# Substitutions in a nanobody against a DNA ligase BRCT domain

The target is the BRCT domain of DNA ligase from Mycoplasmopsis synoviae.

Target sequence: KKSSKLNNLNFAITGSLSISRDEFKKIILDNGGIFSNSVSKNTSYLISNSKENSTKIKKALENNIKVITEEEFHNLLKEENA

Starting nanobody, numbered sequentially along the chain: QLQLVESGGGLVQAGGSMRLSCAASGSIINYPMGWHRQAPGKQRELVAAIYDDLTIYDDSVKGRFTISRDNTKNTVYLQMNSLKVEDTAVYYCARTEIDGNEKRLYWGQGTQVTVSS

In silico complex, binder last:
């Protein structure tokens, strides 16, 4: 693991990313985060670059889970430098 | 810190209509926003939720309630039509906040809706 910036944060992904899913999962894990294939009550963020109607976005709605873009995800990695 | 303030509740006769508002202290863009309700002696339950133009509804309110939002006012609405006595509850607006890498679900103070027969 390269950092603990994402400790206790559980991520799910839907839709297209700028890099492969495996590469993105590695970034999450390398920073202490958890990746899950599905959205649940334990999910912290759903990563989606699109607001298209999808099963995962509906699940996020049902569970009050914030939907963030790739850019917003990377900003999480930067927020603790102050 | 995020603040959610509900308003618009009160007493209404069965068959009537009422509109609830939830004003957020910050942007609601990219956040799923939800209305929940809690009747006496029951657990709090989801009524409706909205993300952008996507909406979901509990089966008990489908066709009678409409959730909407105004991003410029950071406000979410719940239009309630054809109200029934079983809709009586405290209605809460909700959103998730992540603080210190911990997920917390924040609720407004609630607004009472009472439907009389």
């Amino acid at each position: 693991k390269k950092s603990s910036k994402l400790n206790n944060l559980n991520f799910a992904i839907t839709g297209s990313l700028s890099i492969s899913r495996d590469e993105f999962k590695k970034i999450i894990l390398d920073n202490g985060g958890i990746f899950s294939n599905s959205v649940s009550k334990n999910t912290s963020y759903l990563i989606s670059n699109s607001k298209e109607n999808s099963t995962k976005i509906k699940k996020a709605l049902e569970n009050n889970i914030k939907v963030i873009t790739e850019e917003e995800f990377h900003n999480l990695l930067k927020e603790e430098n102050a | 810190q995020l603040q959610l303030v509900e308003s618009g509740g009160g007493l209404v006769q069965a068959g009537g209509s009422m509109r609830l508002s939830c004003a957020a202290s910050g942007s609601i863009i990219n956040y799923p926003m939800g209305w929940h309700r809690q009747a006496p002696g029951k657990q709090r339950e989801l009524v409706a939720a909205i993300y952008d133009d996507l909406t979901i509804y509990d089966d008990s309110v489908k066709g009678r309630f409409t959730i909407s939002r105004d991003n410029t006012k950071n406000t979410v609405y719940l239009q309630m039509n054809s109200l029934k006595v079983e809709d009586t509850a405290v209605y809460y607006c909700a959103r998730t906040e992540i603080d210190g890498n911990e997920k917390r679900l924040y609720w407004g103070q609630g607004t009472q809706v009472t439907v009389s027969s």

All structures and binding outcomes here are predictions from modeled interfaces, with nothing measured.

## Design 1: L54I and L105Q

Substituting L54I and L105Q in the starting nanobody is predicted to impair binding severely. Originally, L54 in CDR2 rests against target N53, and L105 in CDR3 against target N64. Isoleucine moves a branch closer to the backbone, and glutamine makes a nonpolar contact polar. The variant cannot be placed reliably on the target, and the starting design remains the current lead.

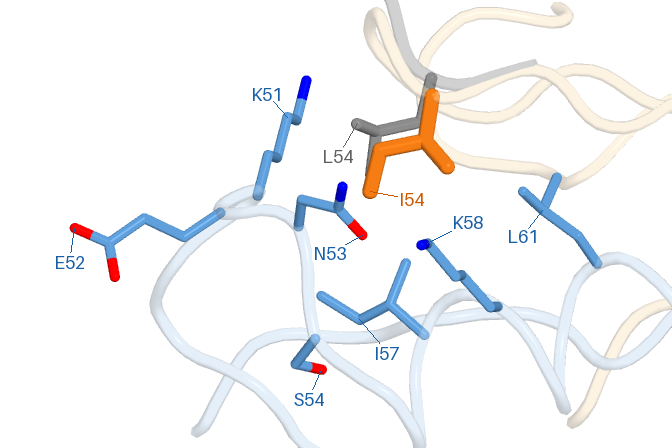
Binder L54I is laid onto the earlier pose, with the old side chain gray, the new one orange, and target residues including K51 and N53 blue. These views use one predicted model apiece and draw its polar contacts as dashes; the text goes by what most predictions agree on, which may be fewer bonds.

## Design 2: Y51W, E97D and L105Q

The combination of Y51W, E97D and L105Q is far inferior by the score. In the current lead, CDR2 residue Y51 lies against target K51, I57, L61 and V67, while CDR3 residue E97 has no lasting contact. Tryptophan enlarges the ring, aspartate shortens the acidic side chain, and glutamine again replaces the leucine beside target N64. No dependable pose emerges to show which change is costly.

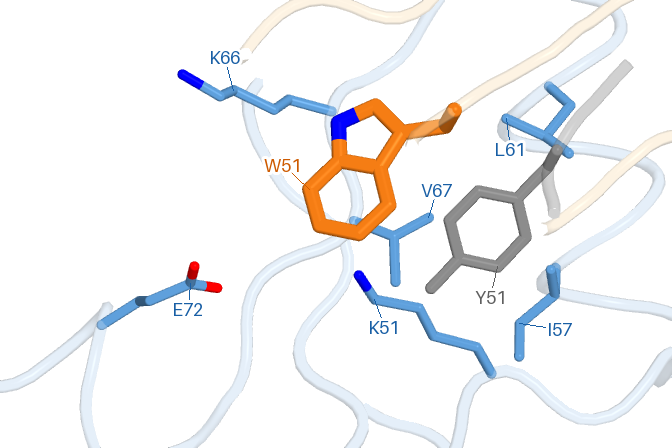
Binder Y51W is shown with target K51, I57, L61 and V67.

## Design 3: Y31W

Y31W, in CDR1, is predicted to improve binding. The tyrosine both hydrogen-bonds to target K66 and packs against it. Tryptophan keeps only the packing, which suggests that a broad ring along the lysine's hydrocarbon stem is worth more than that bond.

Nearby, the backbone of binder N30 gains a hydrogen bond to target K66, and binder Y51 now touches that lysine and bonds to the backbone of target V67. Binder P32, D52 and L54 lose their packing with target I65, K51 and N53, respectively. Y31W is carried forward.

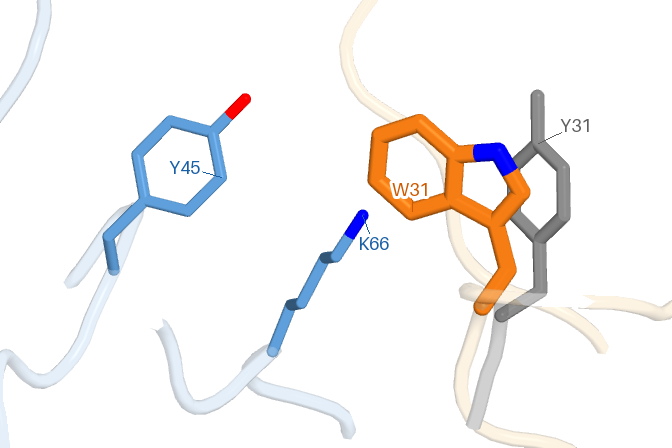
Binder Y31W is shown beside target Y45 and K66, with the old binder laid onto the new pose.

## Design 4: L54D and I56L

Together, L54D and I56L in CDR2 are expected to hurt considerably. In the current lead, binder L54 contacts target K51, and binder I56 contacts target L61 and E62. Aspartate could in principle pair with the lysine, but the model settles on no convincing complex. Lost nonpolar surface at one position or altered branching at the other may be responsible.

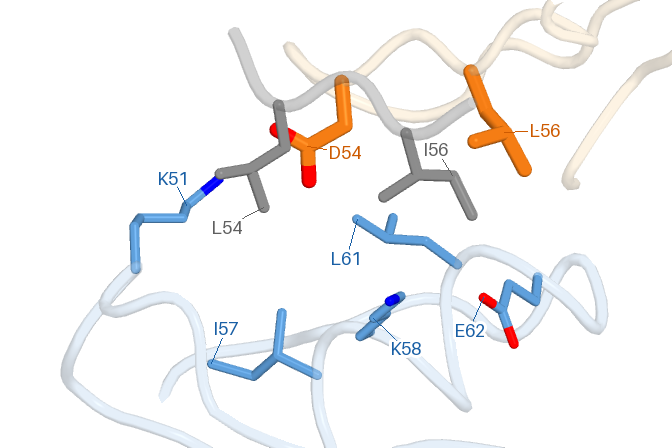
Binder L54D and I56L appear with target K51, L61 and E62.

## Design 5: P32V, Y51W and T96A

With P32V, Y51W and T96A, the design is inferior to the current lead by the score. Before the change, P32 in CDR1 touches target K66, binder Y51 engages target L61, K66 and V67, and T96 in CDR3 packs against target N64. The substitutions remove the proline's backbone constraint and two hydroxyls able to bond with the target backbone. The resulting pose is uncertain, and none is kept.

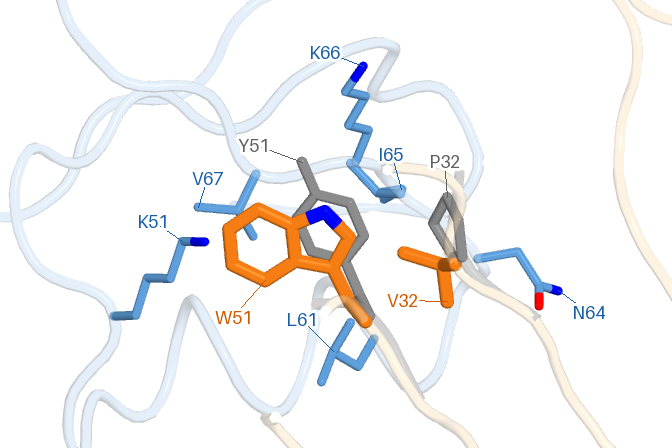
Binder Y51W and P32V are overlaid on the earlier pose near target L61, N64, K66 and V67.

## Design 6: Y51T and T96A

Pairing Y51T with T96A gives a design that is superior by the score. Binder T51 retains contact with target L61 but gives up target K66 and V67. Binder A96 still packs against target N64, without the threonine's hydrogen bond.

Binder P32 gains contact with target L61, binder I56 loses target E62, and the salt bridge to target K51 passes from binder D52 to D53. Smaller side chains may let the loops settle differently, offsetting the lost hydrogen bonds. Neither substitution can be credited alone, and both enter the current lead.

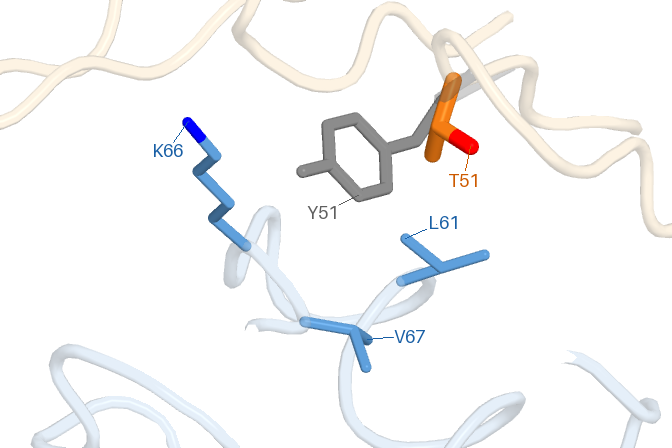
Binder Y51T is shown with target L61, K66 and V67.

## Design 7: P32V and L54F

A large loss of binding is predicted for P32V with L54F. In the current lead, binder P32 sits against target L61 and K66, and binder L54 against target K51. Valine may loosen CDR1, or phenylalanine may crowd the lysine, but without a reliable pose neither explanation can be checked.

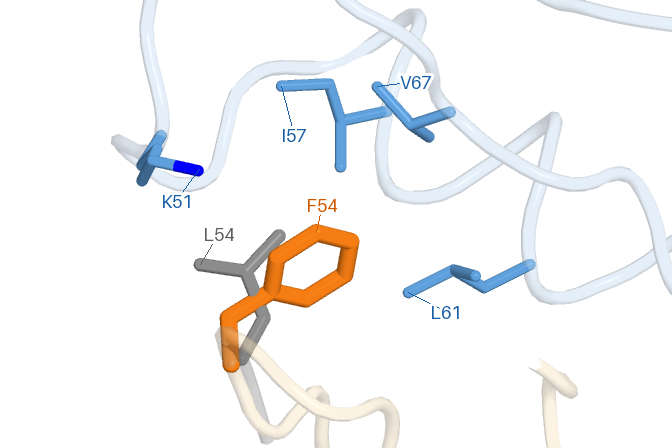
Binder L54F is placed on the earlier pose near target K51, I57, L61 and V67.

## Design 8: I56P and Y57V

The adjacent CDR2 substitutions I56P and Y57V are expected to hurt badly. Binder I56 now packs against target N53, K58 and L61, whereas binder Y57 only grazes target K58. Proline removes a backbone amide hydrogen and offers less nonpolar reach, and valine removes an aromatic ring. The variant has no well-defined placement.

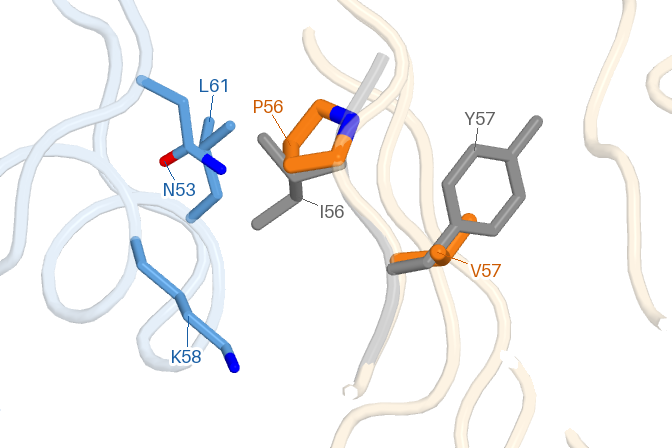
Binder I56P and Y57V are laid onto the earlier pose beside target N53, K58 and L61.

## Design 9: Y57E, I98D and N101Y

Introducing Y57E, I98D and N101Y is predicted to impair binding greatly. Binder Y57 is peripheral, but the two CDR3 residues are well engaged. Binder I98 covers target L9, S44 and Y45, while binder N101 touches target L9 and hydrogen-bonds to the backbone of target K5 and N7. A charge on that largely nonpolar patch, or a bulky ring replacing the small amide, could explain why no credible pose is found.

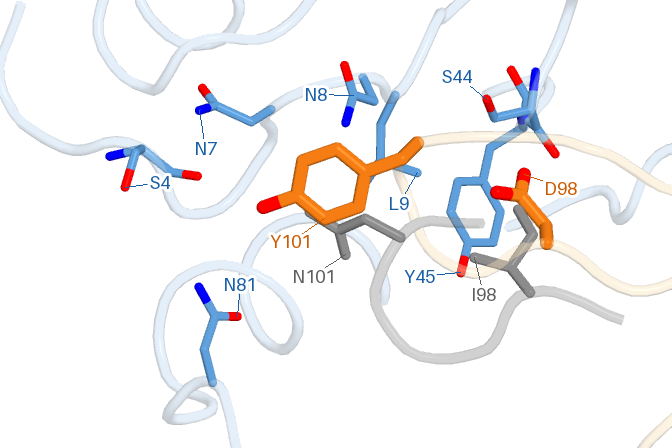
Binder N101Y and I98D are overlaid on the earlier pose near target N7, L9, S44 and Y45.

## Design 10: I56P

On its own, I56P is far inferior by the score. The isoleucine's contacts with target N53, K58 and L61 give way to an unresolved complex. Proline is therefore enough to produce a loss like that of design 8, probably by distorting the CDR2 backbone or removing packing.

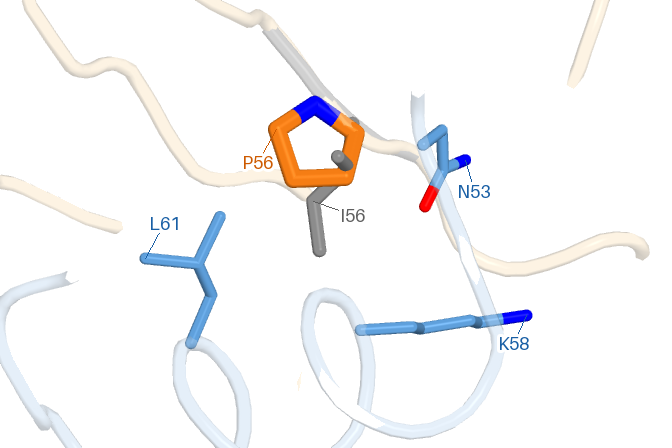
Binder I56P is set on the earlier pose with target N53, K58 and L61.

## Design 11: P32M, I56V and A96T

P32M, I56V and the reversion A96T are together expected to hurt substantially. In the current lead, binder P32 and I56 both touch target L61, and binder A96 meets target N64. Methionine is long and flexible, valine trims a carbon from isoleucine, and threonine restores a branched, polar group. The model cannot place this variant with confidence, and the three effects are inseparable.

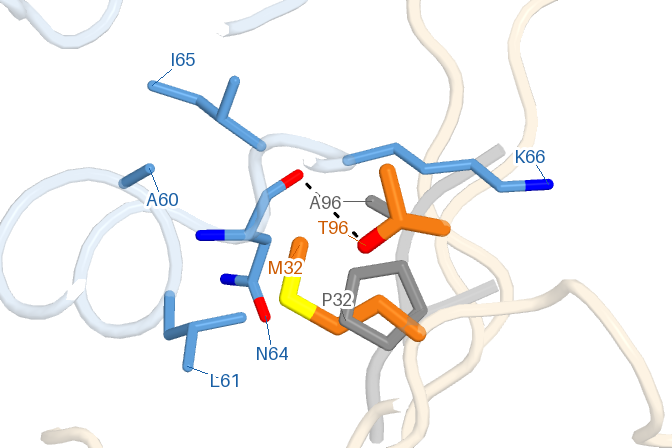
Binder P32M and A96T appear with target L61, N64, I65 and K66.

## Design 12: W31F

The single substitution W31F is predicted to impair binding sharply. Binder W31 packs against target Y45 and K66 in the current lead, but phenylalanine holds no steady contact. Binder P32 shifts from target L61 to N64, and binder D53 and I98 lose packing with target K51 and L9, respectively, although binder I56 regains target E62. Aromatic character alone seems insufficient: phenylalanine has neither tryptophan's reach nor tyrosine's hydroxyl.

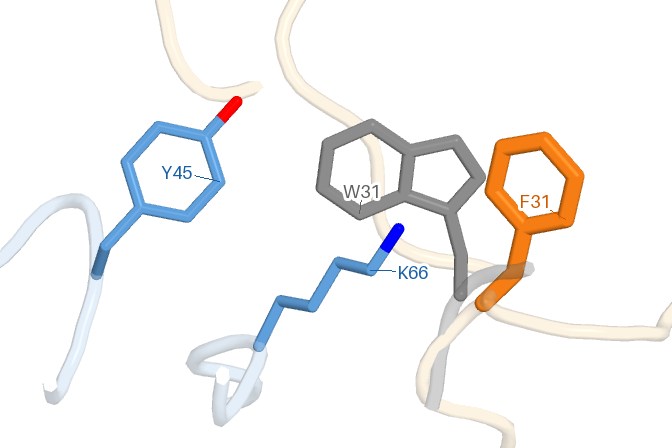
Binder W31F is shown beside target Y45 and K66.

## Design 13: N30F, P32G and A49V

By the score, the design carrying N30F, P32G and A49V is far inferior. In the current lead, CDR1 residue N30 bonds through its backbone to target K66, binder P32 contacts target L61 and K66, and CDR2 residue A49 touches target L61. Glycine removes a side chain and frees the loop, while the other two add bulk. Any of these might disturb the fit, and no trustworthy pose distinguishes them.

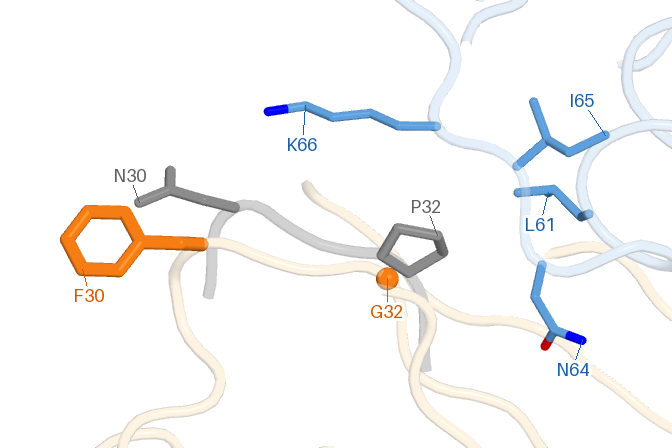
Binder N30F and P32G are laid onto the earlier pose near target L61, N64, I65 and K66.

## Design 14: P32V, T51W and E97D

Combining P32V, T51W and E97D is expected to help. Binder W51 spans target K51, I57, L61 and V67, a largely nonpolar surface where threonine reaches only the leucine. Binder V32 keeps target L61 and exchanges target K66 for N64. The salt bridge to target K51 returns from binder D53 to D52, binder L54 regains target N53, and binder N30 loses its bond to target K66.

The broader packing is an incomplete explanation, because this sequence differs from the inferior design 5 only by E97D. That substitution thus matters in this background, yet neither acid contacts the target steadily, so the contacts do not explain its effect. All three substitutions join the current lead.

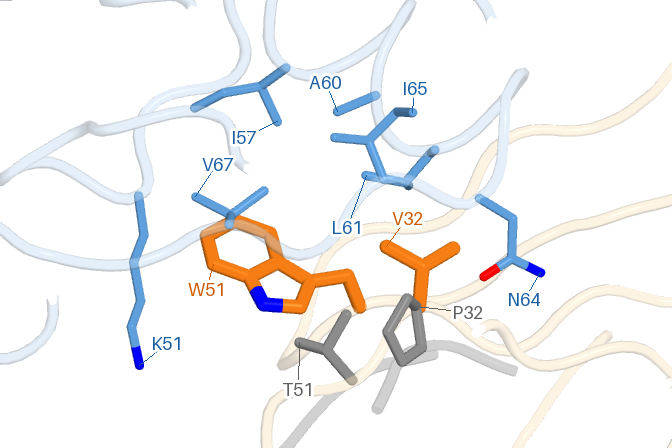
Binder P32V and T51W are shown with target K51, I57, L61, N64 and V67.

## Design 15: V32M, W51L and G100D

V32M, W51L and G100D are jointly predicted to impair binding severely. Binder V32 and W51 share target L61 in the current lead, while G100 in CDR3 merely brushes target A82. Methionine may be too long, leucine covers less surface than tryptophan, and aspartate may restrict a turn that glycine allows. The variant's placement is too uncertain to choose among these.

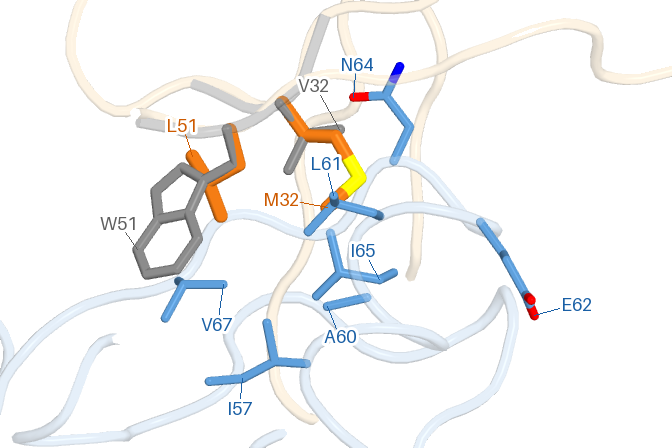
Binder W51L and V32M are overlaid on the earlier pose near target I57, L61, N64 and V67.

## Design 16: L105Q

L105Q alone is expected to hurt greatly. Binder L105 lies against target N64, and although glutamine could hydrogen-bond with an asparagine, no reliable complex results. The leucine may supply nonpolar cover or support the shape of CDR3. This substitution could also account for the losses in designs 1 and 2, though their backgrounds differ.

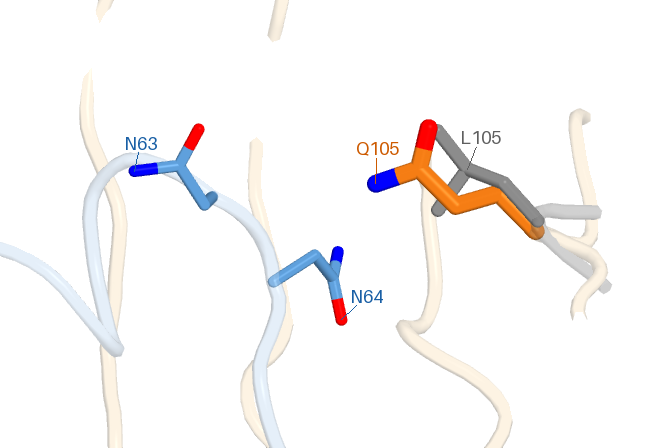
Binder L105Q is placed on the earlier pose beside target N63 and N64.

## Design 17: N30D, W31Y and N101H

The set N30D, W31Y and N101H is far inferior by the score. In the current lead, binder N30 only skims target K66, V67 and E72, binder W31 rests on target K66, and binder N101 bonds to the backbone of target K5 and N7. Aspartate might repel target E72, tyrosine undoes an earlier gain, and histidine may not reproduce the amide's bonding geometry. With no dependable pose, these remain inferences.

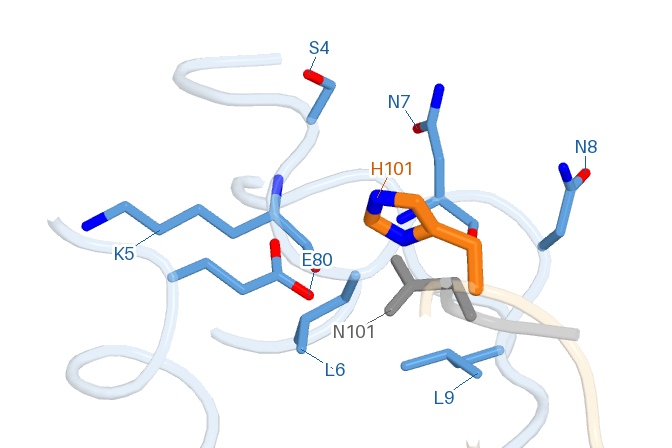
Binder N101H appears with target K5, N7 and L9.

## The final design and what the target favors

Design 14 is the best overall and is far superior to the start by the score. It carries Y31W, P32V, Y51W, T96A and E97D, and its interface is modeled with confidence.

Final sequence: QLQLVESGGGLVQAGGSMRLSCAASGSIINWVMGWHRQAPGKQRELVAAIWDDLTIYDDSVKGRFTISRDNTKNTVYLQMNSLKVEDTAVYYCARADIDGNEKRLYWGQGTQVTVSS

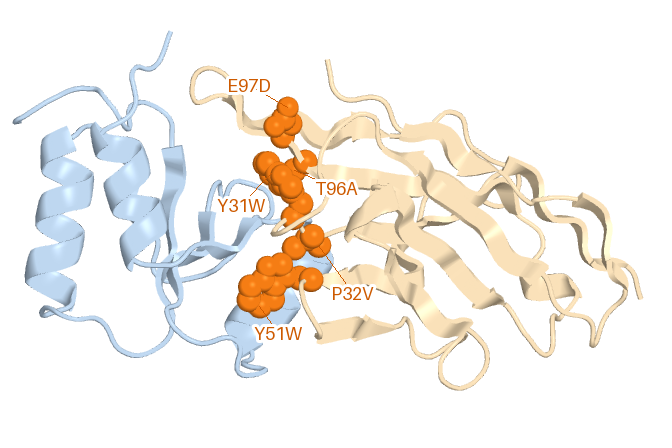
The final complex has the target in pale blue and the binder in pale orange, with side chains that differ from the start as orange spheres.

The predictions favor nonpolar packing around target L61, supplied by binder V32, A49, W51 and I56, together with tryptophan at binder position 31 against target K66. Binder position 51 depends on context: threonine serves in one lead, and tryptophan is favored alongside V32 and D97. Beside this patch, acidic binder D52 pairs with target K51.

In CDR3, the favored pattern is a small A96 and a nonpolar L105 at target N64, with binder I98 on target S44 and Y45. Polar binder N101 and K103 hydrogen-bond to the target backbone.

The clearest things to avoid in the binder are phenylalanine at 31, proline at 56 and glutamine at 105, each predicted to impair binding on its own. Methionine or glycine at 32 and replacements of binder L54, I98 or N101 also appear only in inferior designs, but always with other substitutions, so the case against them is weaker.